# Side-chain replacements in a nanobody against a PemK/MazF toxin

The target is a type II toxin-antitoxin system PemK/MazF family toxin from Silvanigrellales.

Target sequence: MKQWEIWKMNLDMDMESQTEIQMSEENFDFNYCIIITGQSFLDAFHAPTILPISTNFRESYSVVSIEESKSVGLFCESFIICDQILTVQKDVFIKKIGIVPEHLRSKIQNKIFNYLNE

Starting nanobody, numbered sequentially along the chain: EVQLVESGGGVVQPGGSLRLSCAASGFTFSNAAMAWYRQAAGIERELIASIAGTGRAKYVDSVKGRFTISRDNSENTMYLQMNSLRAEDTGLYYCARIVSPFGDYLYWGQGTLVTVSS

The two are predicted to dock like this:
Amino acid sequence: MKQWEIWKMNLDMDMESQTEIQMSEENFDFNYCIIITGQSFLDAFHAPTILPISTNFRESYSVVSIEESKSVGLFCESFIICDQILTVQKDVFIKKIGIVPEHLRSKIQNKIFNYLNE
Amino acid sequence: EVQLVESGGGVVQPGGSLRLSCAASGFTFSNAAMAWYRQAAGIERELIASIAGTGRAKYVDSVKGRFTISRDNSENTMYLQMNSLRAEDTGLYYCARIVSPFGDYLYWGQGTLVTVSS
Repeated sequence: MKQWEIWKMNLDMDMESQTEIQMSEENFDFNYCIIITGQSFLDAFHAPTILPISTNFRESYSVVSIEESKSVGLFCESFIICDQILTVQKDVFIKKIGIVPEHLRSKIQNKIFNYLNE
Repeated sequence: EVQLVESGGGVVQPGGSLRLSCAASGFTFSNAAMAWYRQAAGIERELIASIAGTGRAKYVDSVKGRFTISRDNSENTMYLQMNSLRAEDTGLYYCARIVSPFGDYLYWGQGTLVTVSS
């Protein structure tokens, strides 16, 4: 597992402590993610911190758009959701799909920074 | 339940125009990435145009300049304006909702038939 990898994950509706919070859709935004935890912390077995990646666009989100590409493994334009910062257990990761292109990485970091620091 | 219902297909002469509609229900349409696919006899379904929740449209080369994808979020409806139709445009046209960034999960309509007098 490396920083900037794109993964399919299983954050299922085992938010059962929150089962009464029913969304009209199955919350598809959280089935895929990018890893943002620095490599030295990943190598030290820290729980990964991730951002969701989704085909859904919500104007209220702080996002970085990423184009469809065979080299990235993306079928269609997708949005890295930079204000939904989550730390998850390693056992939720199912499959590595690809890696975030290098030219987008600083833009993602700036979006996180701006969200957290005014 | 996600439902996608296409309409507007028919028989048209070469050089003619058609406008397809896709009425959507069961999800937050304004967020969703949507697409039109077509299927000619004996060929797999092919993506021809897509539109993100942002309104950003993309087209395959064979339809650029002739087809226009659009959406009306207040009516939960996606459109395909098809101009300068050719015999090779004949096929079954499907509305799709793209869920997965990696193309492994989509919702499909039933299709509407377009026949260019070939």

Every structure and binding outcome here is a computed prediction, not a measurement.

## Design 1

Problem: Is F102Y, in CDR3, a predicted upgrade over the starting nanobody for binding?

Solution: No, it's a sideways move. Binder F102 rests against target I6, Y32, G73, L74 and I97. Tyrosine keeps Y32 and I97 and hydrogen-bonds to target K95, while binder S100 loses its hydrogen bond to Y32. The polar gain may merely offset the losses. The starting nanobody remains the running best.

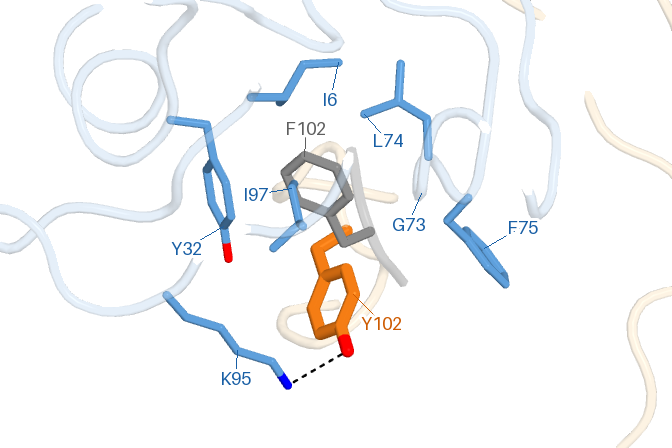
F102Y, old side chain gray and new orange, with target residues including I6, Y32, K95 and I97 in blue. In every panel, a dashed line is a polar contact in that particular model; the text follows the consensus of the predictions, so the two can differ.

## Design 2

Problem: Characterise the predicted effect of V99P, in CDR3, on binding.

Solution: Unfavourable: modelled binding suffers greatly. Binder V99 touches target F28, and its backbone hydrogen-bonds to target T55. The proline variant cannot be placed reliably, so its contacts are unknown, but the rigid ring may distort the loop. V99 stays.

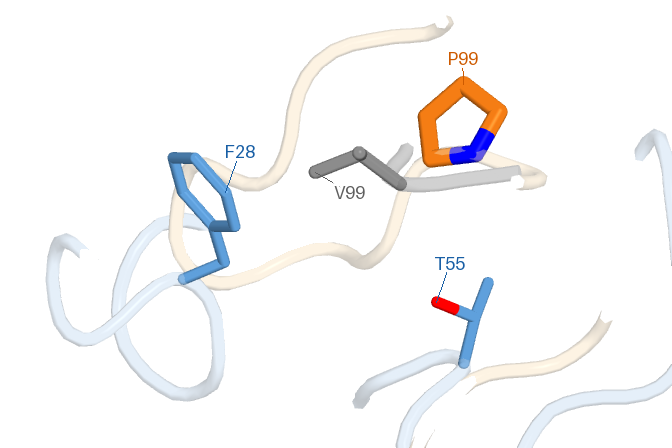
V99P laid onto the earlier pose, with target F28 and T55.

## Design 3

Problem: Pick the word for the A32Y/P101Y variant's predicted binding: stronger or weaker?

Solution: Much weaker. Binder A32, in CDR1, only grazes target N56. Binder P101, in CDR3, nestles against target Y32, S54 and T55 and shares a backbone hydrogen bond with F75. No dependable pose emerges with the tyrosines. Crowding is plausible, but neither replacement can be blamed alone, and both are dropped.

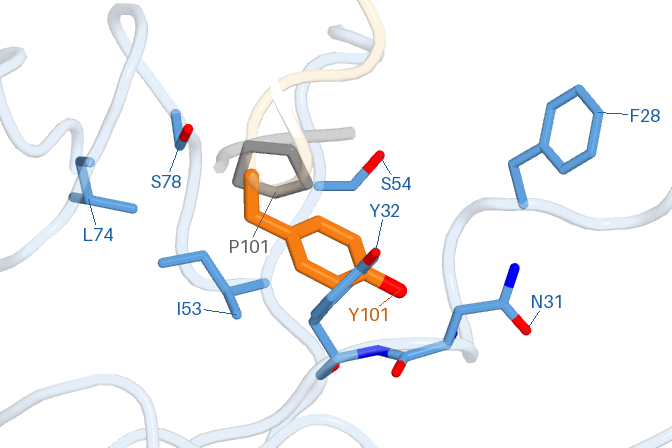
P101Y laid onto the earlier pose, with target residues including Y32, I53 and S54.

## Design 4

Problem: Is S100Y, in CDR3, an upgrade over the running best for predicted binding?

Solution: No, it's a large downgrade. Binder S100 touches and hydrogen-bonds to target Y32, whereas tyrosine leaves the binding arrangement uncertain. Design 1 loses that bond at no net cost, so the ring's bulk is the likelier problem. S100 stays.

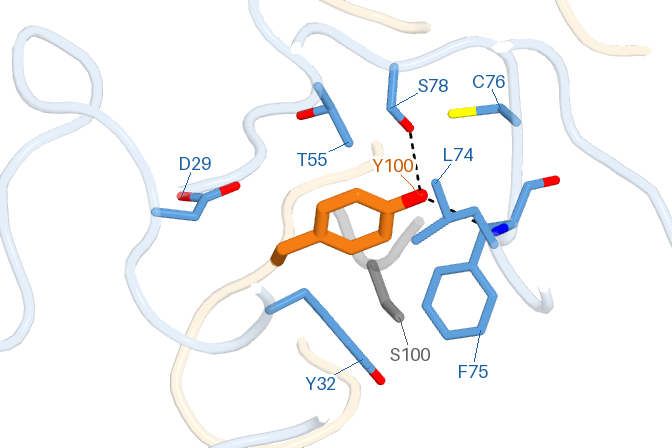
S100Y with target residues including D29, Y32, T55 and F75.

## Design 5

Problem: Characterise the computed effect of Y105M, in CDR3, on binding.

Solution: Neutral: predicted binding is essentially unaltered. Binder Y105 lies against target F28, which methionine only brushes. Meanwhile, binder F27 gains contact with target E25, perhaps compensating for the lost aromatic packing. Y105 stays.

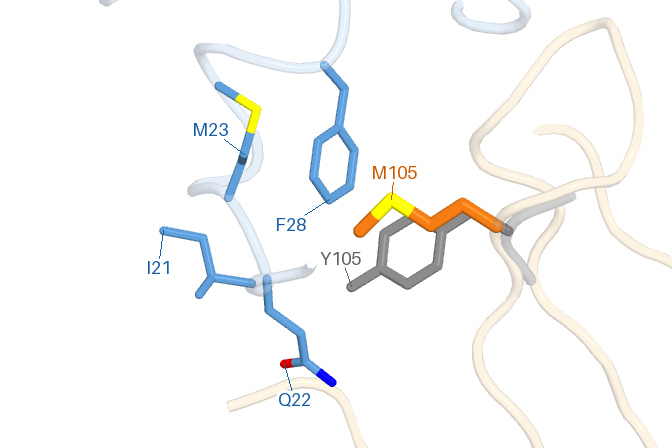
Y105M with target I21, Q22, M23 and F28.

## Design 6

Problem: Is binding expected to be stronger or weaker with A33Y, in CDR1?

Solution: Weaker. Binder A33 hardly reaches target T55. Tyrosine meets target C76, but packing is lost between binder I98 and C76, binder N31 and target F57, and binder R56 and target E77. The ring seems to win its contact by unsettling its neighbours. A33 stays.

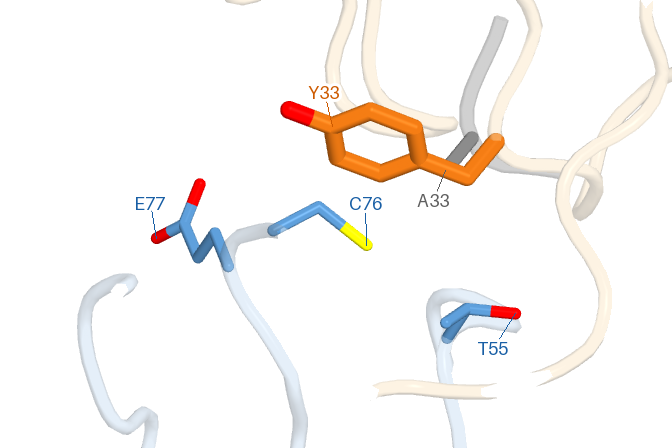
A33Y with target T55, C76 and E77.

## Design 7

Problem: Is P101F, in CDR3, an upgrade for modelled binding?

Solution: No, it's a downgrade. Phenylalanine keeps target Y32 and presses against I53, F75 and S78, but gives up proline's contacts with S54 and T55 and the backbone hydrogen bond to F75. The nanobody shifts, and despite gains elsewhere, binder K58 loses its salt bridge to target E68. Compact proline appears to fit better and is retained.

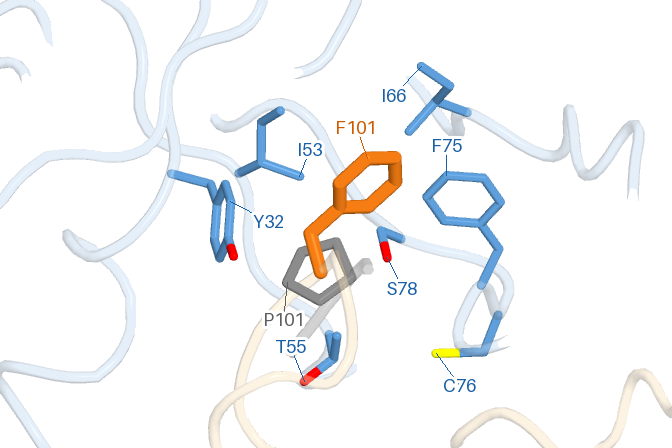
P101F with target residues including Y32, I53, F75 and S78.

## Design 8

Problem: Characterise the predicted effect of G26Q, in CDR1, on binding.

Solution: Neutral: computed binding hardly changes. Binder G26 has no lasting contact with the target, and glutamine only skims target E25. The position is probably too peripheral for this side chain to matter. G26 stays.

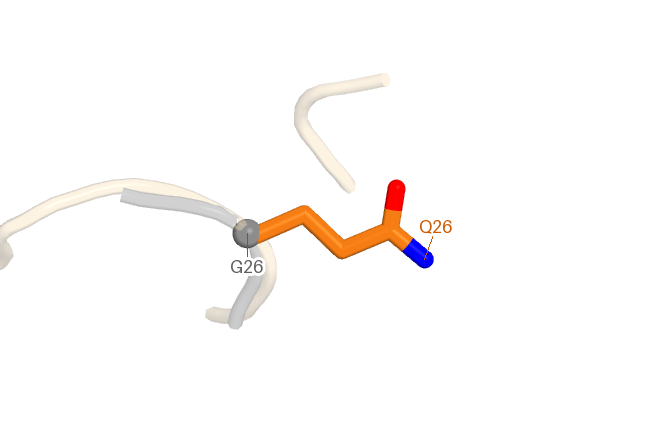
G26Q, with no target residue near enough to draw.

## Design 9

Problem: Pick the word for the T28K/V99W variant's predicted binding: stronger or weaker?

Solution: Neither; about equal. In CDR1, binder T28 hydrogen-bonds to target E25, and lysine makes a backbone hydrogen bond there without forming a salt bridge. In CDR3, binder W99 keeps target F28 and reaches E25, but loses the backbone bond to T55. New packing elsewhere comes with loss of the binder K58 salt bridge, so the changes may cancel. Neither replacement is kept.

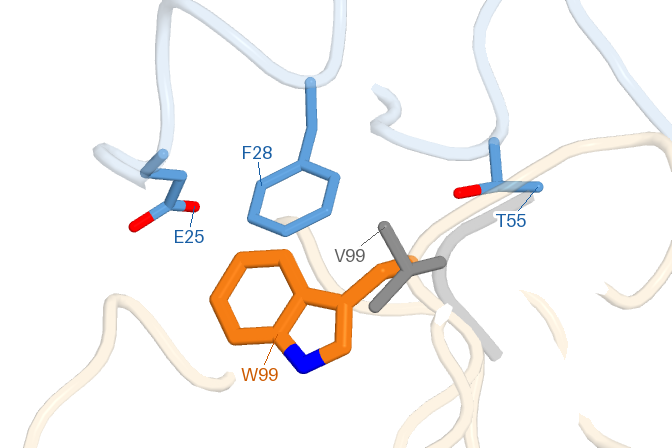
V99W with target E25, F28 and T55.

## Design 10

Problem: Is N31Y, in CDR1, an upgrade over the running best for predicted binding?

Solution: Yes, it's an upgrade. Like asparagine, binder Y31 lies along target N56, F57 and R58 and shares a backbone hydrogen bond with F57. The unchanged partners do not explain the gain, although a broad ring may cover this loop more fully. N31Y enters the running best.

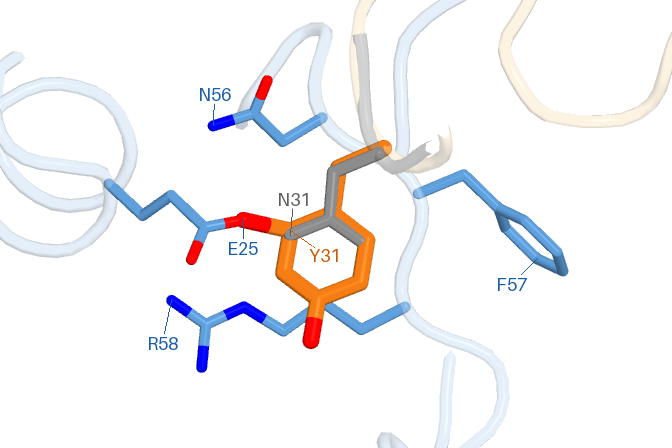
N31Y with target E25, N56, F57 and R58.

## Design 11

Problem: Characterise the computed effect of G53N, in CDR2, on binding.

Solution: Unfavourable: predicted binding falls sharply. Binder G53 grazes target F57, and asparagine makes only glancing contact with F57 and F79. Binder Y31 and T54 both lose their packing against F57, and Y31 also loses its backbone hydrogen bond. Glycine probably leaves the room this target ring needs, and it stays.

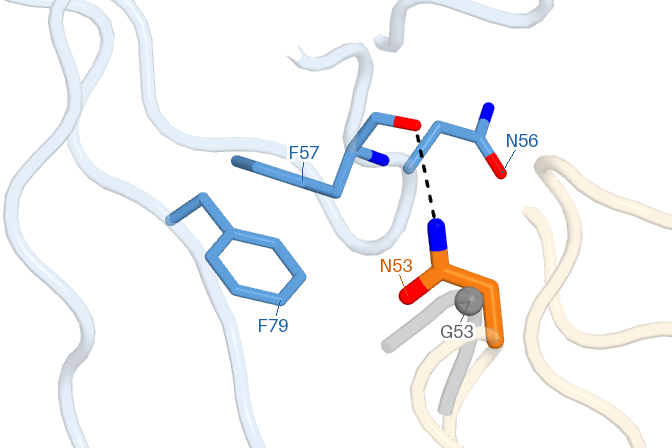
G53N with target N56, F57 and F79.

## Design 12

Problem: Is binding expected to be stronger or weaker with V99L, in CDR3?

Solution: Neither; about equal. Leucine preserves the hydrophobic contact with target F28 but loses the backbone hydrogen bond to T55. Binder T54 gains a hydrogen bond to target E77 and binder P101 packs more widely, while binder S100 loses its bond to target Y32 and binder Y107 leaves F28. The exchange looks even, and V99 stays.

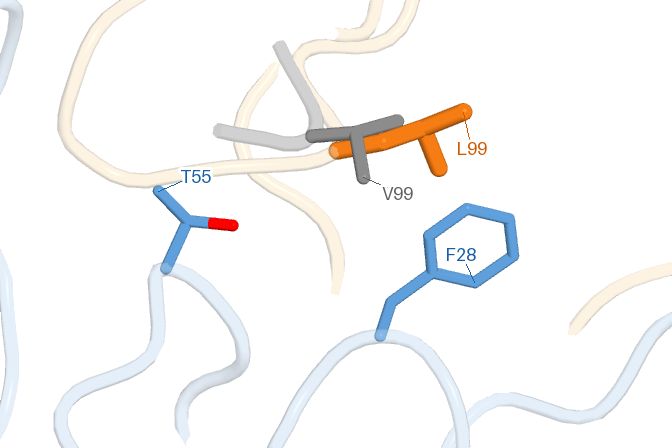
V99L with target F28 and T55.

## Design 13

Problem: Is K58N/V99L a predicted upgrade over the running best for binding?

Solution: No, it's a sideways move. In CDR2, binder N58 still touches target E68, with a hydrogen bond in place of lysine's salt bridge. Binder L99 again meets target F28, and binder R56 loses its salt bridge to target E77. Since V99L alone is neutral, the charge at binder position 58 seems dispensable. The running best is unchanged.

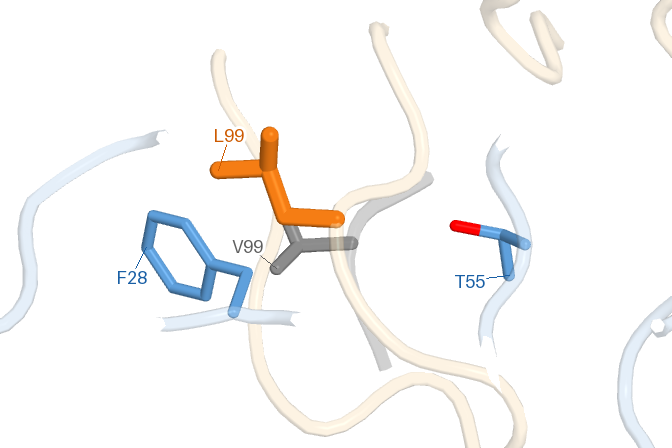
V99L with target F28 and T55.

## Design 14

Problem: Characterise the predicted effect of T54L/I98M on binding.

Solution: Unfavourable: modelled binding suffers severely. Binder T54, in CDR2, sits against target F57 and F79. Binder I98, in CDR3, contacts target F75 and C76 and makes a backbone hydrogen bond to T55. The variant has no trustworthy pose. Each replacement removes branching next to the backbone and could alter the fit, but their effects cannot be separated. Both are dropped.

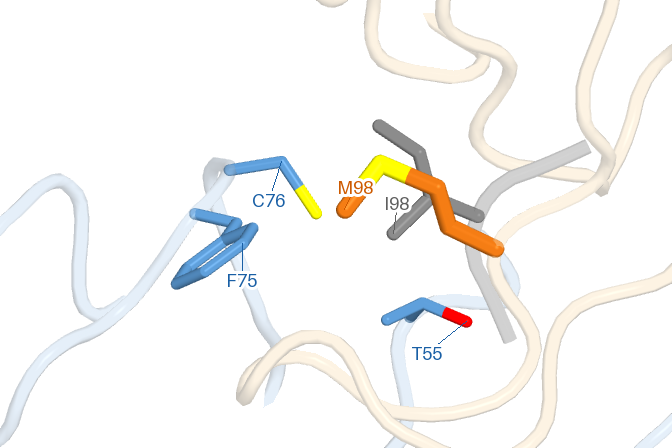
I98M with target T55, F75 and C76.

## Design 15

Problem: Pick the word for the S30F/G103I variant's predicted binding: stronger or weaker?

Solution: Far weaker. Binder S30, in CDR1, lightly touches target F57, and binder G103, in CDR3, just reaches target F75. With both enlarged, the nanobody's placement is uncertain, so contacts cannot reveal which side chain is responsible. Neither is kept.

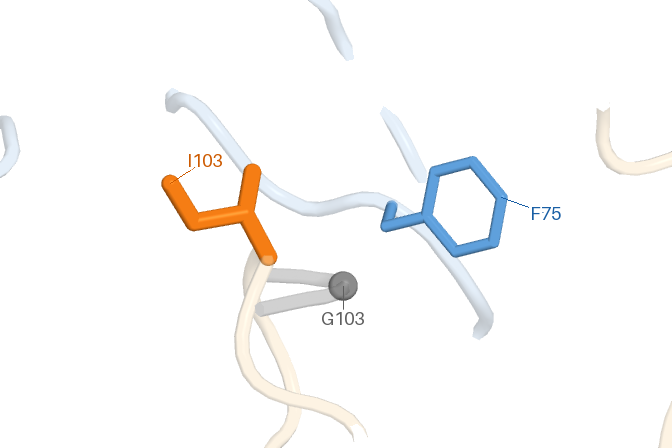
G103I with target F75.

## Design 16

Problem: Is V99L/G103F, in CDR3, an upgrade for predicted binding?

Solution: Yes, it's an upgrade. Binder L99 keeps target F28, while binder F103 covers target F75 and C76, where glycine offered almost nothing. Binder L47 and S50 join this patch as binder I98 withdraws from it. V99L alone is neutral in design 12, which points to G103F as the source of the gain, probably through burial of hydrophobic surface. Design 15 cautions that other bulky residues may not serve. Both replacements enter the running best.

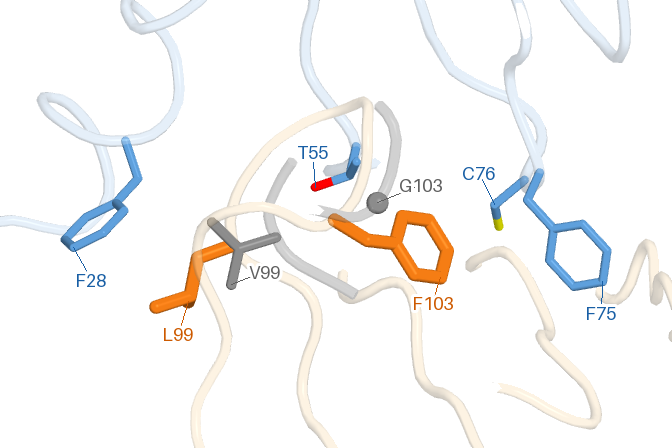
V99L/G103F with target F28, T55, F75 and C76.

## Design 17

Problem: Characterise the computed effect of Y31W/Y105W on binding.

Solution: Neutral: predicted binding is about the same. In CDR1, binder W31 keeps tyrosine's contacts with target F57 and R58, including the backbone hydrogen bond. In CDR3, binder W105 holds target F28 but loses target N31. The larger rings find no new partners, and both tyrosines stay.

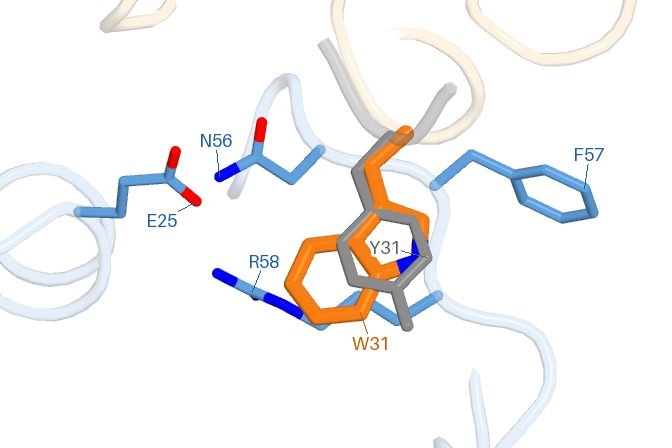
Y31W with target E25, N56, F57 and R58.

## Design 18

Problem: Is binding expected to be stronger or weaker with K58N, in CDR2, added to the running best?

Solution: Stronger. Binder K58 touches target E68 and F75 and forms a salt bridge with E68. Asparagine keeps the packing and hydrogen-bonds to the F75 backbone, while binder R56 takes over the salt bridge. The same replacement brings no gain in design 13, which lacks F103, so that ring may arrange the F75 patch to suit asparagine. K58N is kept.

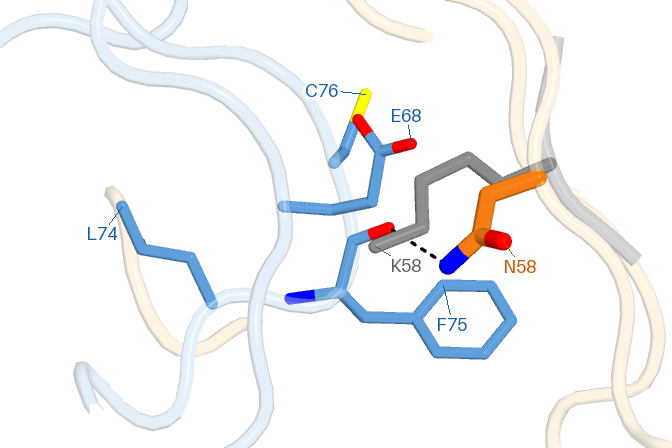
K58N with target E68, L74, F75 and C76.

## The overall best design

Design 18, carrying N31Y/K58N/V99L/G103F, is the overall best. It is predicted to bind far better than the starting nanobody, and its interface is modelled with confidence.

Final sequence: EVQLVESGGGVVQPGGSLRLSCAASGFTFSYAAMAWYRQAAGIERELIASIAGTGRANYVDSVKGRFTISRDNSENTMYLQMNSLRAEDTGLYYCARILSPFFDYLYWGQGTLVTVSS

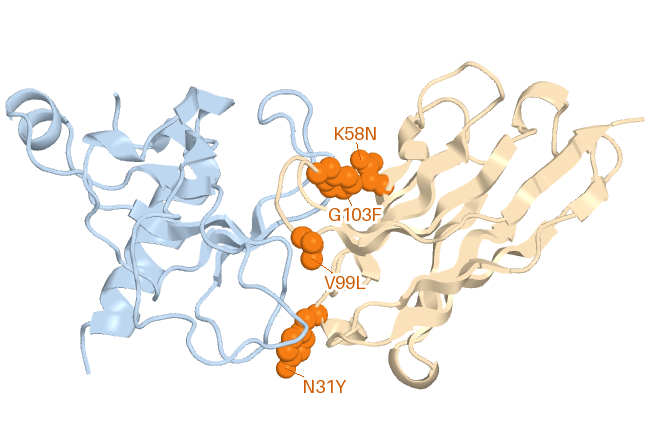
The whole final complex, target pale blue and binder pale orange, with side chains that differ from the start as orange spheres.

## What this target wants from a binder

The predictions favour hydrophobic cover over target F75 and C76. An aromatic ring at binder position 103 supplies it, supported by binder L47, S50 and V60. With that ring present, asparagine is preferred to lysine at binder position 58. On the target loop around F57 and R58, an aromatic residue at binder position 31 is favoured, and tyrosine appears sufficient.

Elsewhere in CDR3, the modelled interface rests on compact P101 and hydrophobic F102, both against target Y32, and on L99 and Y105 against target F28. Complementary charges complete it: binder R56 pairs with target E67 and E68, binder R97 with target E25, and binder D104 with target K8.

The predictions argue against proline at binder position 99, aromatic bulk at 33, 100 or 101, and asparagine in place of G53. T54L/I98M and S30F/G103I are disfavoured as pairs, with individual blame unresolved. Added bulk fares best where it extends cover over the target's F57 or F75 loop while the binder's small, closely fitting residues remain in place.